Mutating a helical minibinder against a HigB family toxin

An arginine near the start of the target chain offers a binder both a positive charge to pair with and a long stalk to pack against. Beside it lie exposed hydrophobic residues on the strands of the target, a type II toxin-antitoxin system HigB family toxin from Pseudomonadaceae. All structures and outcomes here are computed, and none is an experimental measurement.

Target sequence: MRLLGRDKLLPLKGKSEQIDKWISSWVSEIANANWKSPDELIEQYPSAQKVKEGHFSFCVCSSRYFIELTIAFAQGIAIITAPIKKL

Starting binder sequence: SKEKKKLRIKLKFYQDILDKLLDYGEAVLNGEELSPEIQKRVKSILRDLKRYRKNFKKKYKATDSLTKKIFAILDITIIAAEYLVEYFKSLQ

In silico complex, binder last:
Amino acid sequence: MRLLGRDKLLPLKGKSEQIDKWISSWVSEIANANWKSPDELIEQYPSAQKVKEGHFSFCVCSSRYFIELTIAFAQGIAIITAPIKKL
Amino acid sequence: SKEKKKLRIKLKFYQDILDKLLDYGEAVLNGEELSPEIQKRVKSILRDLKRYRKNFKKKYKATDSLTKKIFAILDITIIAAEYLVEYFKSLQ
């Protein structure tokens, strides 16, 4: 996937070593992913939640932080739209 | 049909805009600076894209594959343009 918006993750950097490692792995996996459909995304990330068409929420390593990702599967594009803290 | 031909032309036009915005996005990720002319162009593109989506919504519903594609490409292209505009603001 062509990935934009990594700078949106800056507020999560340094929260913990576990979060930093998870984010680094996640960014690499999204950038190298070739998902053709939502089903392929969920197969790789079973805990990801579809918020609405093309919008997915990822839980950061079992923390209260979530990352929102907007995906155009046909174009192979993913954009990080915001980190969201949920309780 | 003539209507479907018009829609395919629009789809190609929006795809070309998206490709350019993605190239700009990759350039900034690689540490390149975008010229003031390009920054002004991206802001103008964002205004135009919002108008295109508004006008398209007035005339069409997402009822077939072609209209669904046009709605999808307009949405992601606007998000890409908004990302770049917000990035430019952070450079002040």

On the binder's first helix, Asp23 and Glu26 form salt bridges with that arginine, target Arg2, while Leu18 and Leu22 rest on target Ile77. On the third helix, binder Ile76 and Ile79 cover target Thr70 and Ile79, and binder Tyr83 hydrogen-bonds to target Asp7. Mutations always refer to the binder. Each variant is compared with the baseline, the best design so far.

The first variant, L22K with I76Y, is predicted to bind worse. Both original residues make hydrophobic contacts, which a charge or a bulky ring might disturb. The variant cannot be placed reliably on the target, so this is only an inference.

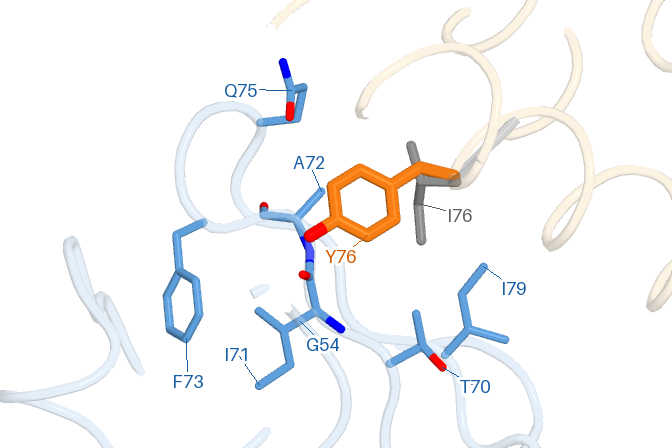
I76Y overlaid on the earlier pose near target Thr70, Ala72 and Ile79, with the old side chain gray, the new one orange and target residues blue. Throughout, dashed lines are the polar contacts of just the one model drawn; only those that persist from model to model count as bonds in the text.

A80P is disfavored by the calculation. Binder Ala80 only grazes target Ile79, and no dependable pose emerges with proline. Lacking a backbone NH, proline may distort the third helix here.

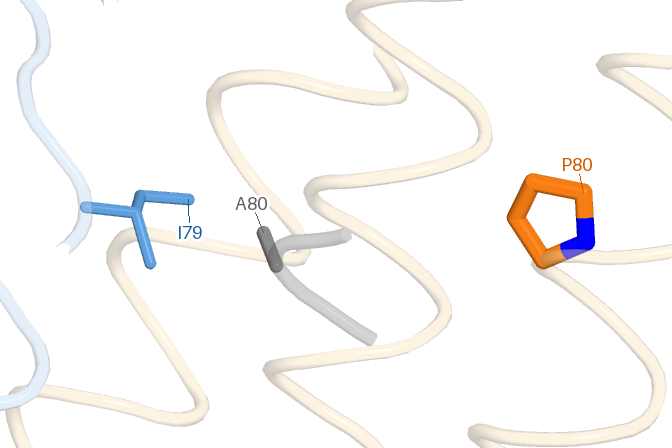
A80P overlaid on the earlier pose beside target Ile79.

L29I with I76T gives a poorer predicted binder, again without a clear pose. Binder Leu29 barely reaches target Leu3 and Leu4, whereas Ile76 sits against target Thr70, Ala72 and Ile79. A smaller, polar threonine may cover that patch less well.

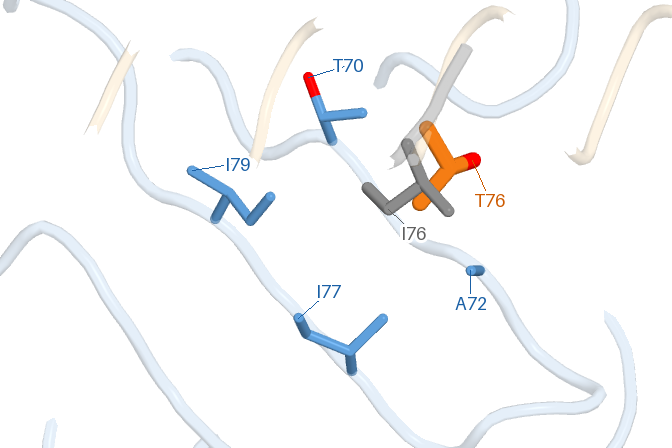
I76T with target Thr70, Ala72, Ile77 and Ile79.

Together, L18T, D23W and E26K are predicted to destabilize the complex. They shorten a side chain resting on target Ile77 and remove both acids paired with target Arg2. With the pose uncertain, the cause cannot be singled out.

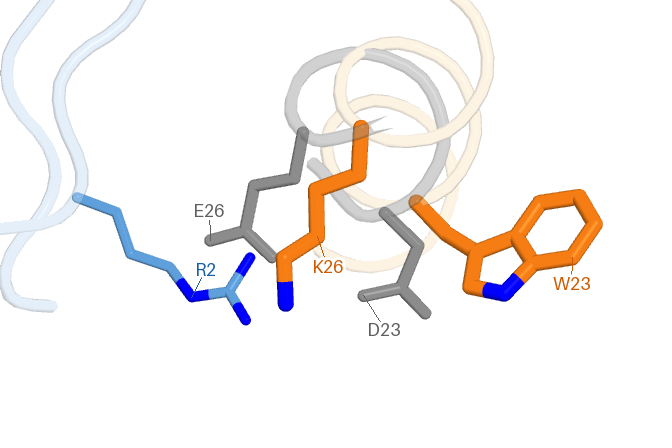
E26K and D23W with target Arg2.

E26V alone is inferior by the score. No reliable pose is found, but valine cannot replace the salt bridge to target Arg2, a plausible cost.

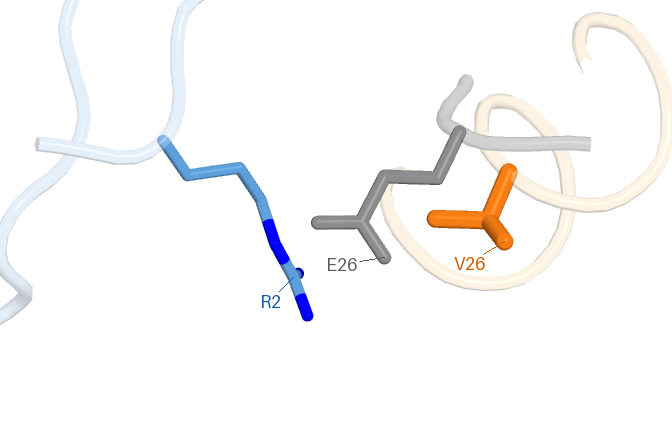
E26V with target Arg2.

The combination D23E, I79Y and Y83K is predicted to bind worse. It keeps an acid at binder position 23, enlarges the residue over target Thr70 and removes the ring lying on target Leu4, Gly5 and Asp7. The new contacts remain unresolved.

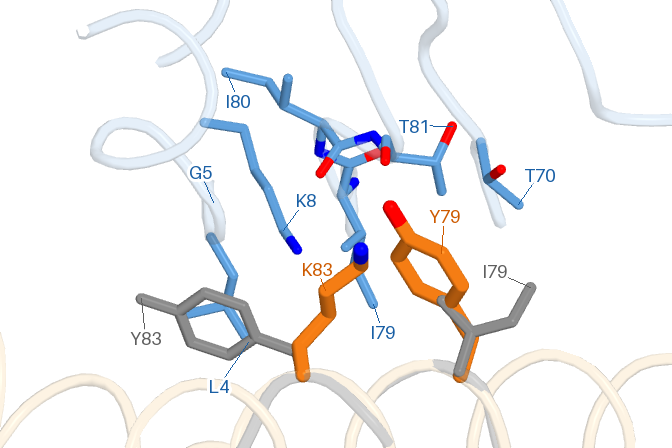
I79Y and Y83K overlaid on the earlier pose near target Leu4, Lys8, Thr70 and Ile79.

L22W, I79H and Y83S are disfavored as a set, and yield no trustworthy pose. Two aliphatic contacts become rings, while serine is probably too short to cover the surface beneath binder Tyr83.

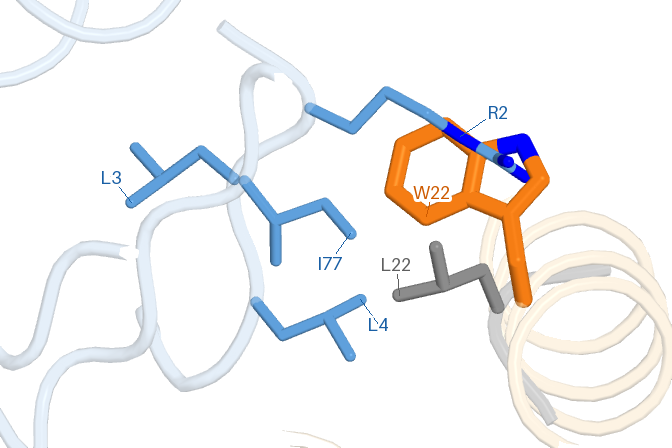
L22W overlaid on the earlier pose near target Arg2, Leu4 and Ile77.

D19E with Y83F makes a poorer predicted binder. Binder Asp19 only brushes target Arg2, while phenylalanine lacks the hydroxyl that lets tyrosine bond to target Asp7. That loss may matter, though the pose is too uncertain to confirm it.

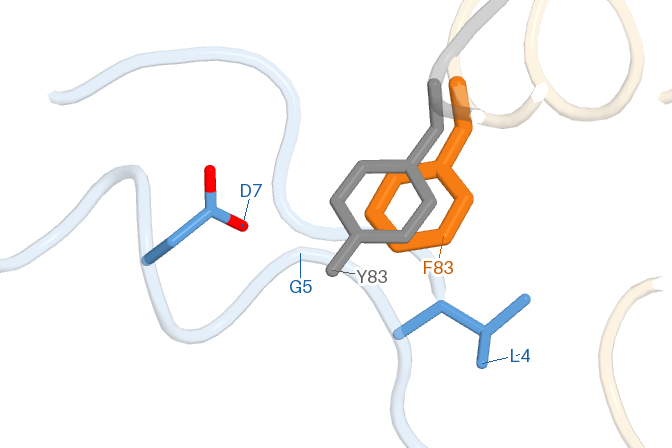
Y83F with target Leu4, Gly5 and Asp7.

E26K with L29Y leaves predicted binding about unchanged. The acid facing target Arg2 becomes a base, and a ring replaces the leucine near target Leu3 and Leu4. Tyrosine might offset the lost salt bridge, but there is no firm pose to explain the tie.

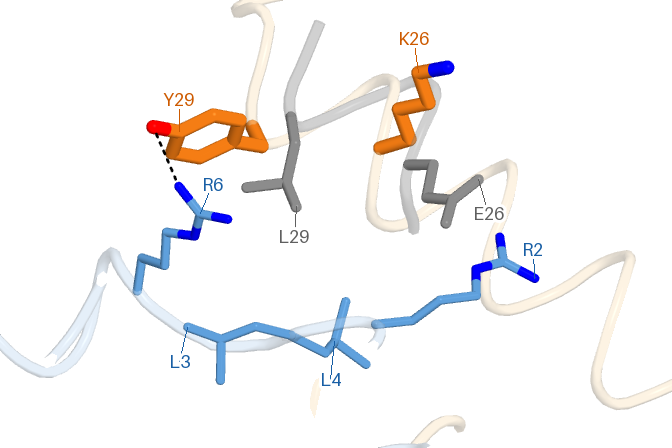
L29Y and E26K with target Arg2, Leu3, Leu4 and Arg6.

D19Q, A80Y and Y83S together are predicted to destabilize the complex. The pose is undetermined, but they remove an acid near target Arg2, add bulk beside target Ile79 and give up the tyrosine bonded to target Asp7.

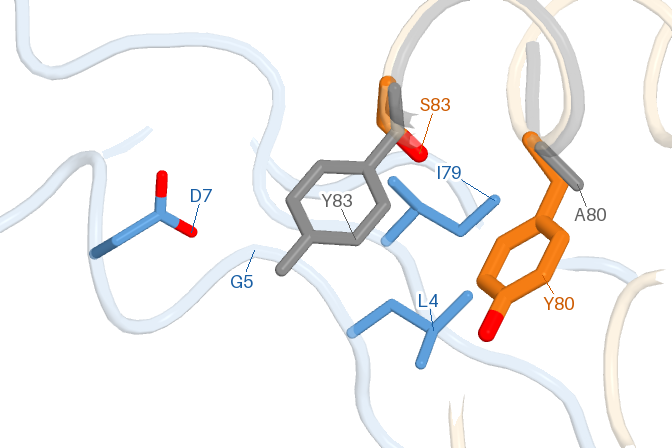
Y83S and A80Y overlaid on the earlier pose near target Leu4, Asp7 and Ile79.

D23P is favored by the calculation and becomes the baseline. The salt bridge from binder Asp23 to target Arg2 disappears, and proline makes no lasting contact. Elsewhere, binder Leu18, Glu26 and Leu29 gain packing on target Gln75, Arg2 and Leu4, respectively, while other contacts lapse. The benefit may come from a shift in how the helix sits.

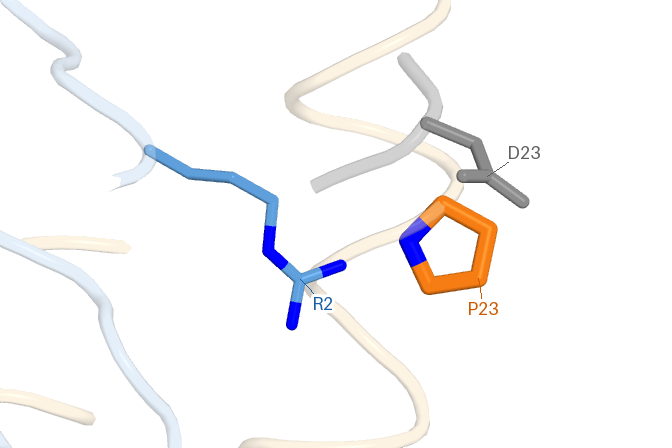
D23P with target Arg2.

Adding D19E, L22V and A80V gives a far better predicted binder, and all three are kept. Binder Glu19 now lies against target Gln75. Val22 touches target Arg2, Leu4 and Ile77, where leucine in the baseline reached only Ile77. Val80 covers target Leu4 and Ile79, where alanine had barely touched the latter. Compact hydrophobic side chains seem to fit this surface closely, although no single mutation can be credited.

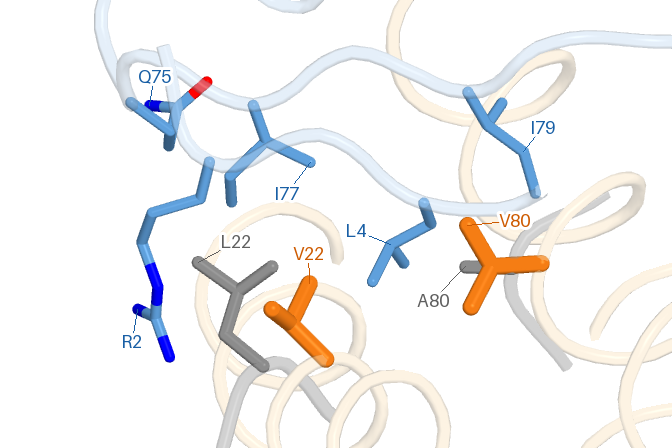
L22V and A80V with target Arg2, Leu4, Gln75, Ile77 and Ile79.

L29N with I73V is predicted to stabilize the complex further and sets a new baseline. Binder Asn29 trades leucine's contact with target Leu4 for hydrogen bonds to the backbone of target Leu3 and Arg6, and also leans on Arg6. An amide suits exposed backbone because it can both donate and accept hydrogen bonds. Position 73 is peripheral before and after, making asparagine the likelier contributor.

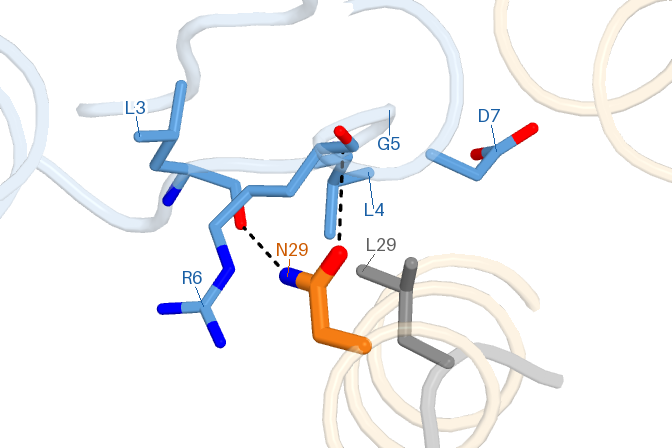
L29N with target Leu3, Leu4, Gly5, Arg6 and Asp7.

E86K with Y87I is predicted to bind far worse. Binder Glu86 forms a salt bridge with target Lys8, and lysine puts a like charge there instead. Isoleucine hardly reaches target Asp7, on which binder Tyr87 rested, and binder Asn29 loses its hold on target Arg6. Repulsion and lost packing may both contribute.

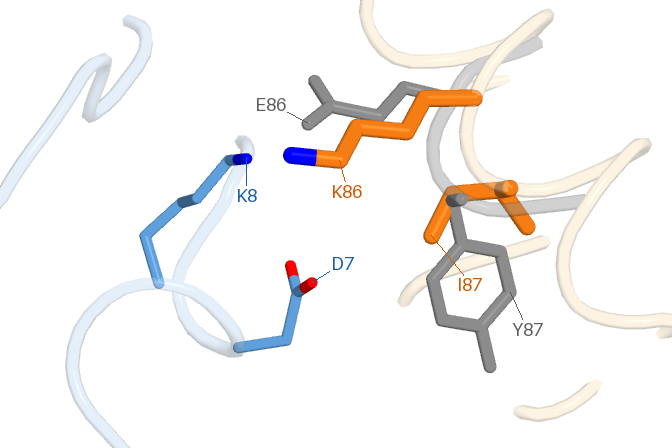
E86K and Y87I with target Asp7 and Lys8.

V22Y, N29W and Y87S come out about level by the score, so the baseline stays. Binder Tyr22 touches the same target residues as valine, and Trp29 exchanges the backbone hydrogen bonds for packing on target Arg6 and Asp7. Ser87 makes no stable contact, and binder Glu26 loses its salt bridge. Packing gained by Trp29 and elsewhere may balance these losses.

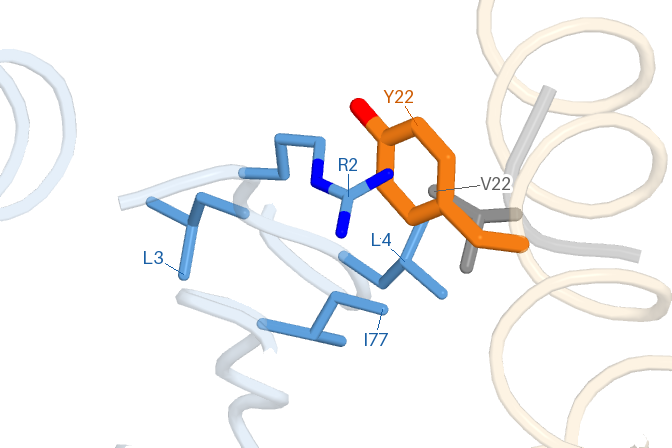
V22Y with target Arg2, Leu3, Leu4 and Ile77.

R8K, P23E and I79K are predicted to bind better and are carried forward. Binder position 8 stays off the target, and position 23 still only skims target Arg2. Binder Lys79 rests on target Thr70, whereas isoleucine in the baseline touched target Ile79, on which binder Val80 gains packing. Lysine's long hydrocarbon stalk can pack while its charge stays solvated, but these modest shifts do not clearly explain the gain.

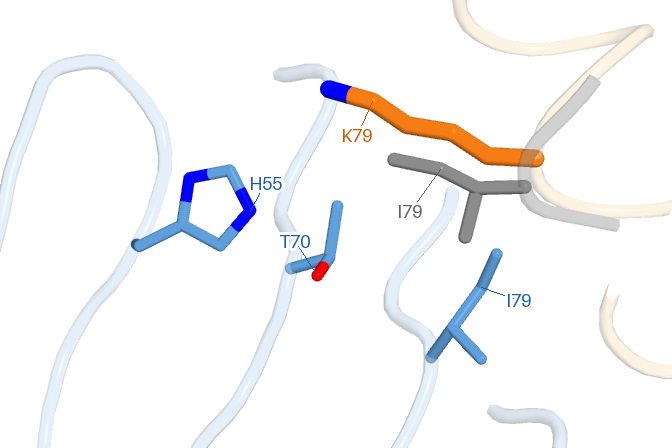
I79K with target His55, Thr70 and Ile79.

L18M with Y83K is disfavored, and the baseline stands. Binder Met18 keeps leucine's contact with target Ile77 and adds Gln75. Lys83 retains target Ile79 but loses tyrosine's packing on target Gly5, Asp7 and Lys8 and its hydrogen bond to Asp7. It also brings a positive charge close to target Lys8, making it the likelier liability.

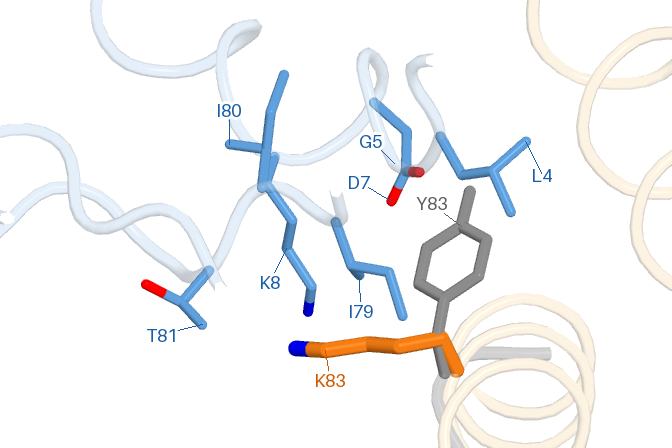
Y83K with target Gly5, Asp7, Lys8 and Ile79.

The best design carries R8K, D19E, L22V, D23E, L29N, I73V, I79K and A80V relative to the start. It is a far better predicted binder, with a confidently modelled interface in which binder Glu19 joins Glu26 in pairing with target Arg2.

Final binder sequence: SKEKKKLKIKLKFYQDILEKLVEYGEAVNNGEELSPEIQKRVKSILRDLKRYRKNFKKKYKATDSLTKKIFAVLDITIKVAEYLVEYFKSLQ

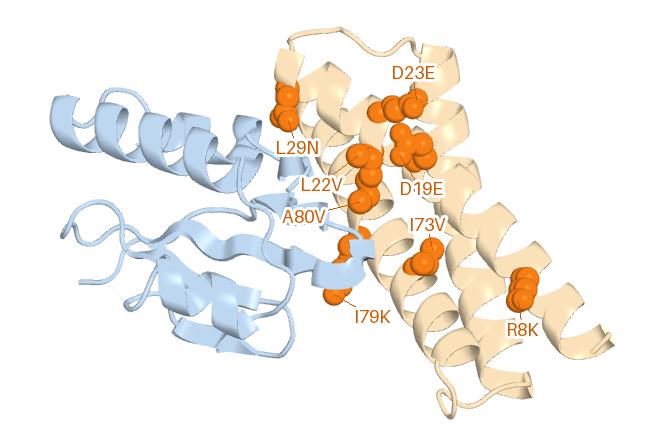
The final complex, with the target pale blue, the binder pale orange and side chains that differ from the start as orange spheres.

The predictions favor a hydrophobic center, with binder Leu18, Val22, Ile76 and Val80 covering target Leu4, Ala72, Ile77 and Ile79. Binder position 22 also accommodates tyrosine in one combination, and position 79 accepts lysine over target Thr70. Around this center they favor acids at binder positions 19 and 26 for target Arg2 and at 86 for target Lys8, and asparagine at 29 for the backbone of target Leu3. Tyrosine at binder position 83 both packs and bonds to target Asp7, and every variant replacing it fares worse, though always alongside other mutations. The calculations argue against proline at binder position 80, valine at 26, polar replacements at 76 and positive charges facing target Lys8.